A binder for this lipocalin-like protein from Flavobacterium faces a mixed chemical problem. The site combines greasy helical side chains, aromatic rings and charges of both signs, so a partner must cover nonpolar surface without stranding polar groups away from water. Every structure and binding effect described here is computed, not measured.

Target sequence: MKNFLCALVAFLLTAPMWAQKYTTKDIKGNWKLVTYNVHGASLDVMSGKATLTEKDDSPLMAAMGPKLIADMESYTDNLRMSSLEITEDTFTQIIFDFMRNGTYKLTEEKGQQFISANFDNGTKDEIAFKFIDGKLCLFSVKGPKQYIYTKL

Starting minibinder, 68 residues: MREYRFRVTPVAENIYAVTATDERGRESLAAVELDLNGPDAKRKLAEAVGAFPDPDFDPEKAEFELPQ

Co-folded model of the target and the binder:
Amino acid sequence: MKNFLCALVAFLLTAPMWAQKYTTKDIKGNWKLVTYNVHGASLDVMSGKATLTEKDDSPLMAAMGPKLIADMESYTDNLRMSSLEITEDTFTQIIFDFMRNGTYKLTEEKGQQFISANFDNGTKDEIAFKFIDGKLCLFSVKGPKQYIYTKL
Amino acid sequence: MREYRFRVTPVAENIYAVTATDERGRESLAAVELDLNGPDAKRKLAEAVGAFPDPDFDPEKAEFELPQ
Repeated sequence: MKNFLCALVAFLLTAPMWAQKYTTKDIKGNWKLVTYNVHGASLDVMSGKATLTEKDDSPLMAAMGPKLIADMESYTDNLRMSSLEITEDTFTQIIFDFMRNGTYKLTEEKGQQFISANFDNGTKDEIAFKFIDGKLCLFSVKGPKQYIYTKL
Repeated sequence: MREYRFRVTPVAENIYAVTATDERGRESLAAVELDLNGPDAKRKLAEAVGAFPDPDFDPEKAEFELPQ
């Protein structure tokens, strides 16, 4: 009894949180783009308002902040027409008039899950994904962009 | 494959605007602080051009029209 209880308590106090592993059931559906993030800025697609996420008074943000905000807000109407459909085996993403359609598998590397896609145009991509407050976030480990979706 | 033109314009000392223009003339704006003559200039420019929302864009393949 005492050894079991001590082991259980030590396990609870020192064990890391169990990593969540999402399945195709979790990502399937039709998804609406609600947030578009780039390095240093975030656009709320529904309101059409952008904010700087870099809050320091850097020379860069002093010189360019208002223009970056205006540029991001100019995308609002096009981003509102975006769509994402994920089925058991297909991935279709439309951003503006850019479309990627193909088959996919879920993969994992070093604790990060990916949508590993083969697109109909012959290209491939490893699209990182996670959930933030129930929203699906698609991002690239190579690029600064994040697409955040709510389920329809 | 989409073709983009990336134009680099000085704004202040070591501060550059980077304008991406697609085949239809749609523009996006990025900004970066860098030494344009430094060894990391291309990498920093590539990291900056994330504002255009093309999901297929590979910033490592971008070619930049430098000022002057």

At the start, binder strand residues V11, I15, A17, L29 and A31 lie against the target's helical surface around L60, M64 and L68. Binder residues 51–55 form backbone hydrogen bonds with the target, and their prolines nestle among its aromatic rings. Binder R24 and R26 pair with target D97.

Each design is made from, and compared with, the template, meaning the best design so far. Mutations always refer to the binder.

## Design 1

Does the variant with R2Y, D22H, A30K and E33T weaken or strengthen association with the target? It is predicted to weaken it greatly.

In the template, binder R2 rests on target F98, while the other mutated positions only graze the target. The variant has no reliable modelled placement. Lysine at position 30 may bring charge too close to the target's nonpolar M64 and L68, but no mutation can be singled out.

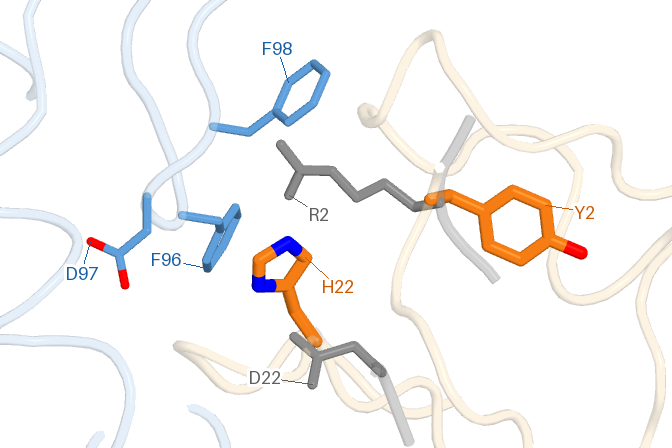
R2Y and D22H near target F96, D97 and F98, with old side chains gray, new ones orange and target residues blue. Throughout, dashed lines are the polar contacts of just the one model drawn; the text goes by what most predictions agree on, which may be fewer bonds.

## Design 2

Is V49A with F52L harmful or helpful? Helpful, according to the prediction, and this design becomes the template.

Binder position 49 has no lasting target contact before or after. L52 keeps the backbone hydrogen bond that F52 makes to target K145, while binder P55 loses its packing against target Q93. These contacts do not explain the gain.

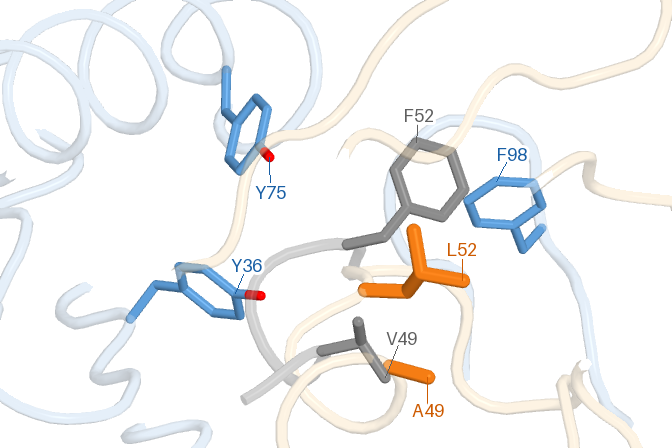
F52L and V49A, with target Y36, Y75 and F98.

## Design 3

Do R2E and V11H disrupt the binder's association with the target? Yes, predicted association is weaker, and the template stays.

Binder E2 still touches target F98 but loses the template arginine's salt bridge to target D97, which it may now repel. H11 adds packing against target A63 and K67 and a hydrogen bond to the A63 backbone, while binder A17 loses target M64. The new contacts apparently fail to repay the losses.

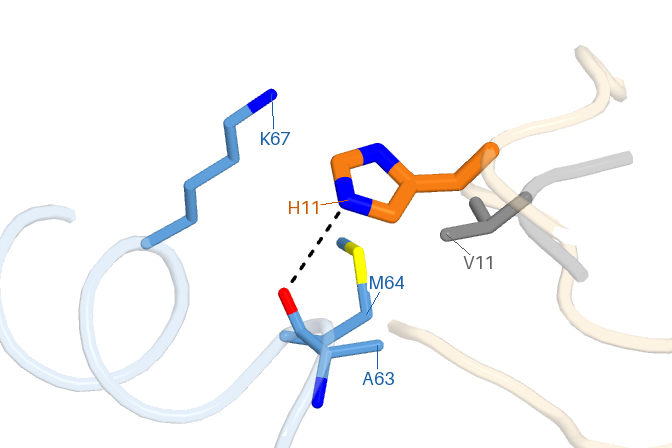
V11H beside target A63, M64 and K67.

## Design 4

After V11A, S28T, L29F and L52F, how well does this binder bind? It is expected to bind far less well than before.

Binder A11 and F52 keep their positions' contacts, and T28 settles against target Y75. F29 covers the same residues as leucine, but its backbone hydrogen bond moves from target D71 to Y75. Despite some gains elsewhere, binder A17 loses target M64, A31 loses target L68, and R2 loses its salt bridge. The bulky ring may be displacing its strand.

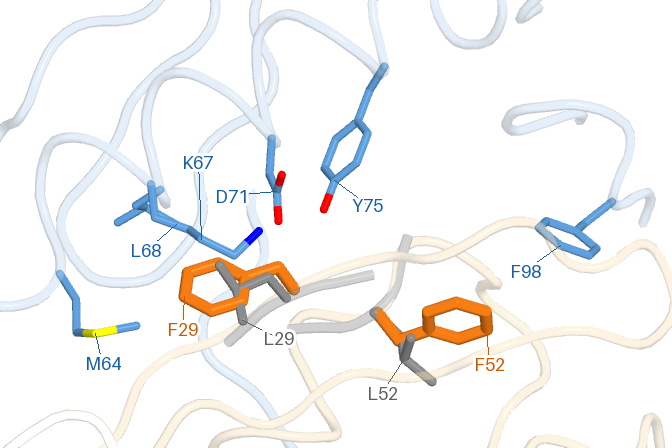
L29F and L52F, with target M64, K67, L68, D71, Y75 and F98.

## Design 5

Do R26E and P55E weaken or strengthen the association? They weaken it sharply in the prediction.

In the template, binder R26 pairs with target D97, and P55 lies against target F98 and R100. The variant finds no dependable position. Plausibly, one glutamate turns attraction into repulsion, while the other removes a ring that both packs and stiffens the loop.

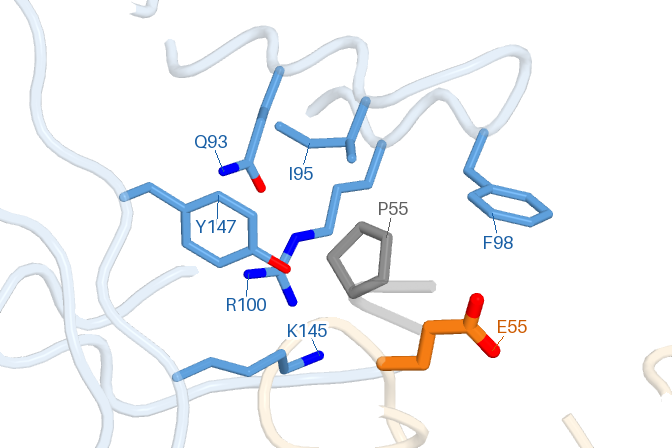
P55E laid onto the template's pose, near target Q93, I95, F98 and R100.

## Design 6

Are A30P and V32A together harmful or helpful? Very harmful, the calculation suggests.

Binder A30 only skims target M64 and L68, and V32 skims target L60, yet the variant cannot be placed with confidence. Proline lacks the backbone NH used in strand pairing, so it may distort the strand carrying binder L29 and A31.

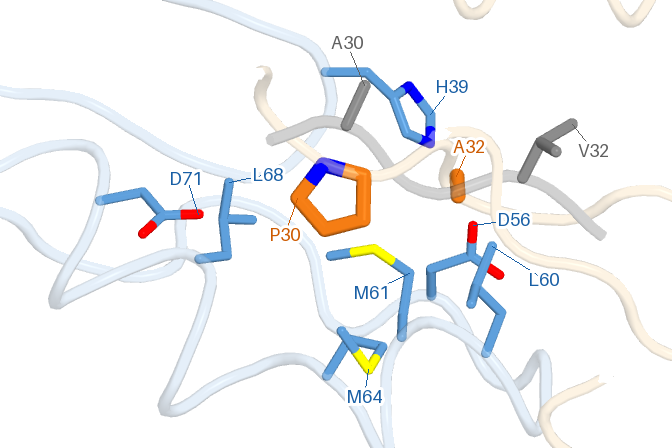
A30P and V32A, with target L60, M64, L68 and D71.

## Design 7

Do I15R, R24S, A31G and G50I disrupt the association? Yes, modelled association is severely disrupted.

The template's I15 and A31 cover nonpolar surface around target L60, its R24 pairs with target D97, and its G50 brushes target P144 and K145. No convincing complex emerges for the variant. Putting charge on a greasy patch, deleting a methyl group and giving up a salt bridge could all contribute.

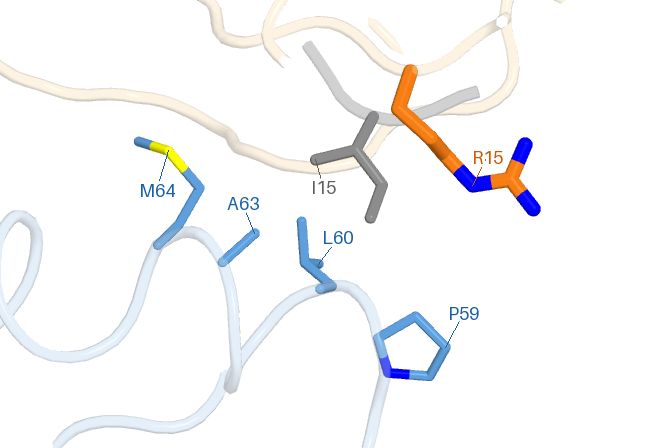
I15R laid onto the template's pose, beside target P59, L60, A63 and M64.

## Design 8

With S28A, L29F, L52F and P53D, how well does the binder bind? Far less well than before, by prediction.

Beforehand, binder S28 makes only glancing contact, L29 lies on the helical surface, and L52 bonds to target K145. Binder P53 sits against target F96 and makes a backbone hydrogen bond to Y147. The variant's placement is uncertain, but burying aspartate among aromatic rings is likely to be costly.

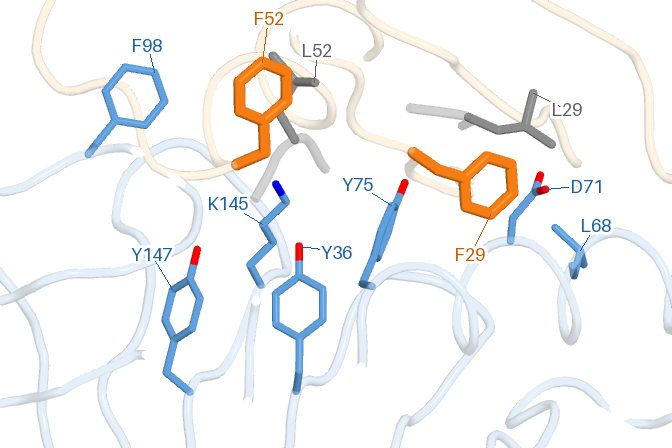
L29F and L52F, with target Y36, L68, D71, Y75 and K145.

## Design 9

Does the variant with S28F, A30G, V32A and F57I weaken or strengthen the association? It strengthens the predicted association and becomes the template.

Where serine hardly reaches the target, binder F28 packs against target Y75 and F96. Binder G30, A32 and I57 touch only lightly, the binder shifts, and R2 loses its salt bridge. Aromatic packing is a plausible source of the gain, though F28 is not tested alone. V32A also appears in design 6, which casts more suspicion on the proline there.

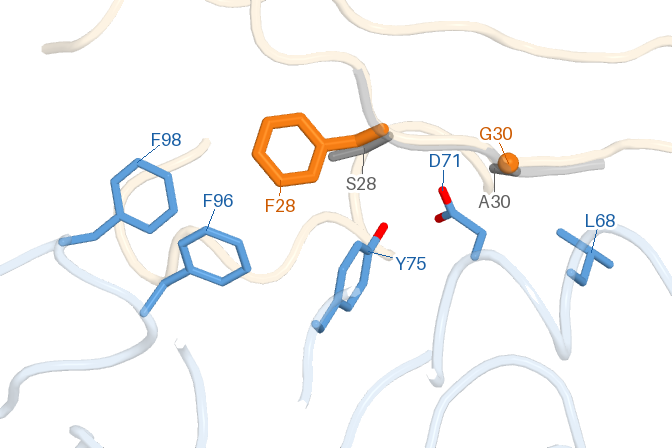
S28F and A30G, with target L68, D71, Y75, F96 and F98.

## Design 10

Is Y4R with P53D harmful or helpful? Strongly harmful, in the model.

The template's Y4 merely grazes target F98, whereas its P53 fits against target Y75 and F96. As in design 8, a variant carrying D53 has no trustworthy bound arrangement. This suggests that the aromatic site prefers proline's rigid, nonpolar ring, although both designs carry other mutations.

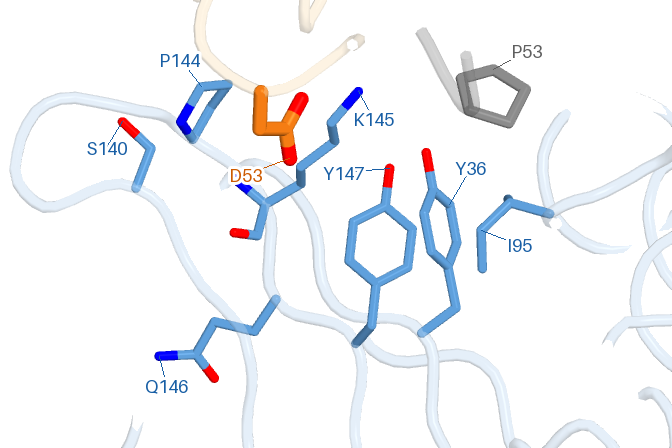
P53D laid onto the template's pose, near target Y36, I95, K145 and Y147.

## Design 11

Do R2E, I15M, A51F and P55N disrupt the association? Yes, it is predicted to suffer badly.

All four positions contact the target in the template. Binder P55 is especially involved, lying against target Q93, I95, F98 and R100, while binder A51 makes a backbone hydrogen bond to target Y36. The variant's contacts are unresolved, but asparagine may loosen the loop and phenylalanine may crowd its start.

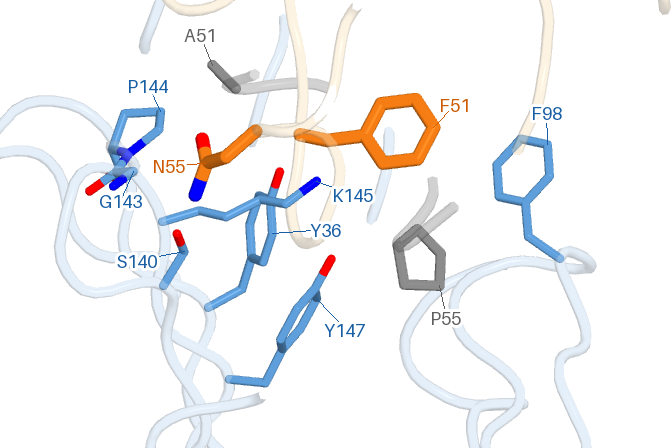
P55N and A51F laid onto the template's pose, with target Y36, F98, K145 and Y147.

## Design 12

After L29F, G30F, G50F and P53D, how well does this binder bind? Much less well, the computation indicates.

The template's L29, G50 and P53 make backbone hydrogen bonds to target D71, K145 and Y147, respectively, and its G30 skims the helical surface. No reliable complex is found for the variant. Large rings replacing glycines could clash or strain the backbone, and the suspect D53 is present again.

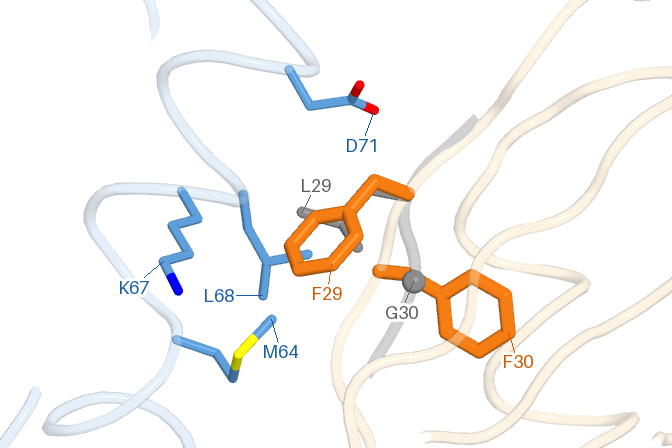
L29F and G30F laid onto the template's pose, beside target M64, K67, L68 and D71.

## Design 13

Do F28M, L29F, A48G and L52F weaken or strengthen the association? They weaken the computed association greatly.

The binder shifts, and its M28 meets target F98 instead of Y75 and F96. Binder F29 loses target L68, and its backbone hydrogen bond moves from target D71 to Y75, as in design 4. Binder position 48 stays off the interface and position 52 keeps its bond, so a poorer fit along the strand is a reasonable reading.

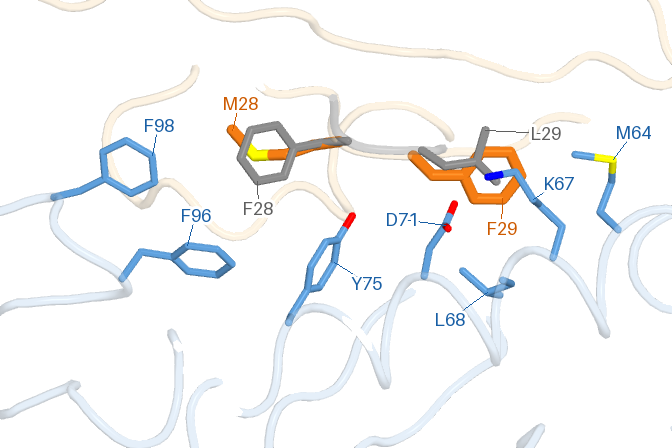
L29F and F28M, with target L68, D71, Y75, F96 and F98.

## Design 14

Are E3R and V11A harmful or helpful? Helpful, by prediction, and both pass into the template.

Binder position 3 makes no persistent contact as either residue, and A11 touches target M64 just as valine does. The contacts leave the improvement unexplained. V11A is also part of design 4, a reminder that a poor combination does not condemn each of its members.

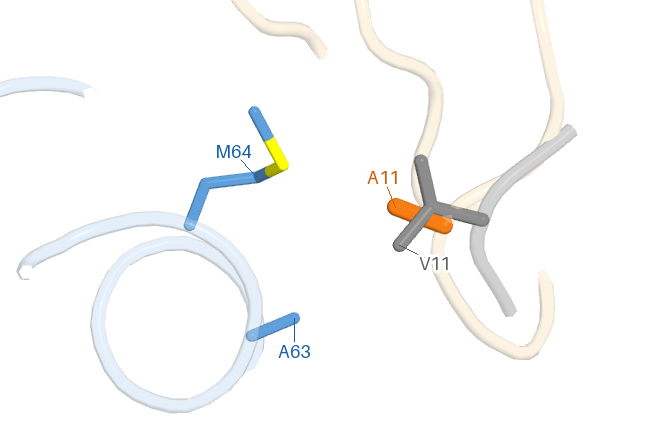
V11A beside target A63 and M64.

## Design 15

Do F28Q and D56W disrupt the association? Yes, the model shows a large disruption.

Binder Q28 still reaches target Y75 and F96, but offers them a polar amide in place of a ring. W56 turns a marginal contact into packing against target F98, R100 and N121. Meanwhile binder P55 loses target Q93 and R100, including its backbone hydrogen bond, so tryptophan may gain its place at its neighbor's expense.

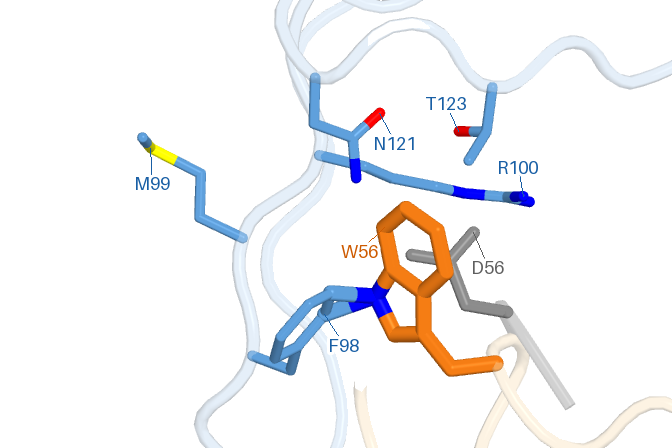
D56W near target F98, R100, N121 and T123.

## Design 16

With Y4I, R24S, E27L and G50Y, how well does the binder bind? It is expected to bind far less well than the template.

Binder Y50 adds a hydrogen bond to target S140 and lies against S140, G143 and P144, while binder L27 remains peripheral. However, S24 gives up the salt bridge to target D97, and I4 has no stable contact. Binder A11 and A17 also lose target M64, and P55 loses target Q93. These scattered losses seem to outweigh the local gain.

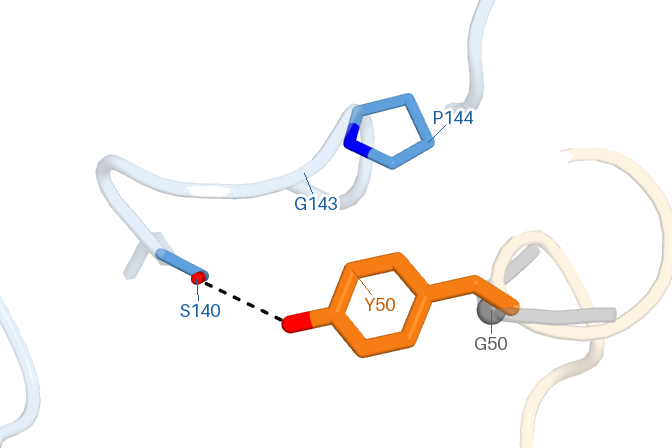
G50Y beside target S140, G143 and P144.

## Design 17

Does F28V with D54E weaken or strengthen the association? It weakens it markedly, according to the calculation.

In the template, binder F28 spans target Y75 and F96, while D54 rests on target F98 and makes a backbone hydrogen bond to target K145. The variant cannot be positioned reliably. Valine may be too short to replace the ring, and the longer glutamate may unsettle the loop despite keeping its charge.

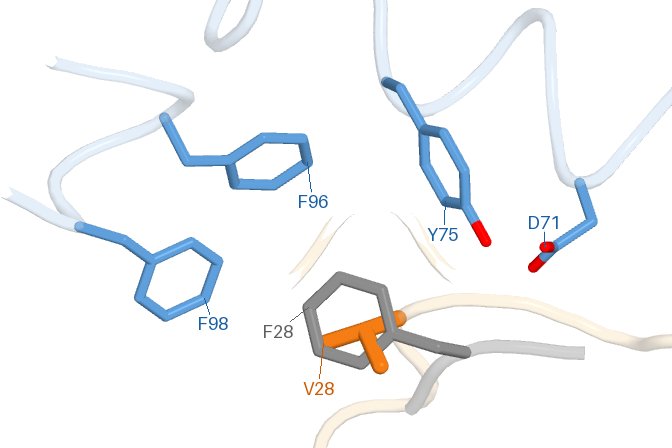
F28V laid onto the template's pose, with target D71, Y75, F96 and F98.

## Design 18

Is the combination of A11S, A17I, L29K and D56N harmful or helpful? Very harmful, as modelled.

The template's A11, A17 and L29 converge on target M64, while its D56 makes only slight contact. The variant yields no dependable complex. Adding a hydroxyl, extra bulk and a charge around one methionine plausibly spoils a close nonpolar fit.

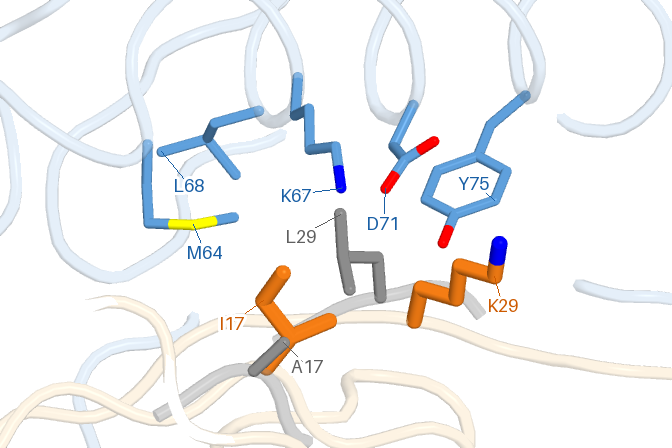
L29K and A17I, with target M64, K67, L68, D71 and Y75.

## What this target wants

The best design overall is design 14, predicted to be far better than the start. It carries E3R, V11A, S28F, A30G, V32A, V49A, F52L and F57I.

Final sequence: MRRYRFRVTPAAENIYAVTATDERGREFLGAAELDLNGPDAKRKLAEAAGALPDPDIDPEKAEFELPQ

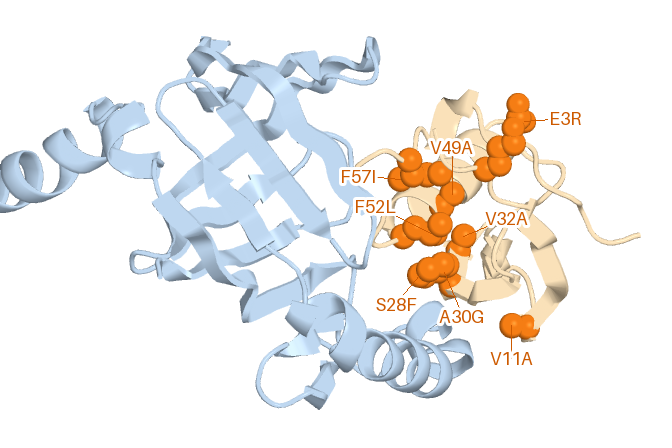
The final complex, with the target pale blue, the binder pale orange and side chains that differ from the start as orange spheres.

The predictions favor small and medium nonpolar side chains against the target's helical surface: binder A11, A17, L29 and A31 around target M64, and binder I15 against target P59, L60 and A63. They favor phenylalanine at binder position 28, facing target Y75 and F96, and arginines at 24 and 26 to pair with target D97.

They also favor preserving the binder segment from G50 to P55, with leucine at 52. Its backbone hydrogen bonds reach target Y36, R100, K145 and Y147, while prolines 53 and 55 supply rigid nonpolar surfaces for the target's aromatic rings.

Since every design changes several residues, the warnings are inferences. The predictions argue against acids at binder positions 2 and 26, charge at 15 or 29, phenylalanine at 29, proline at 30, polar replacements for prolines 53 and 55, and bulky residues at 50, 51 or 56. New contacts appear to be worth little when established ones are lost in exchange.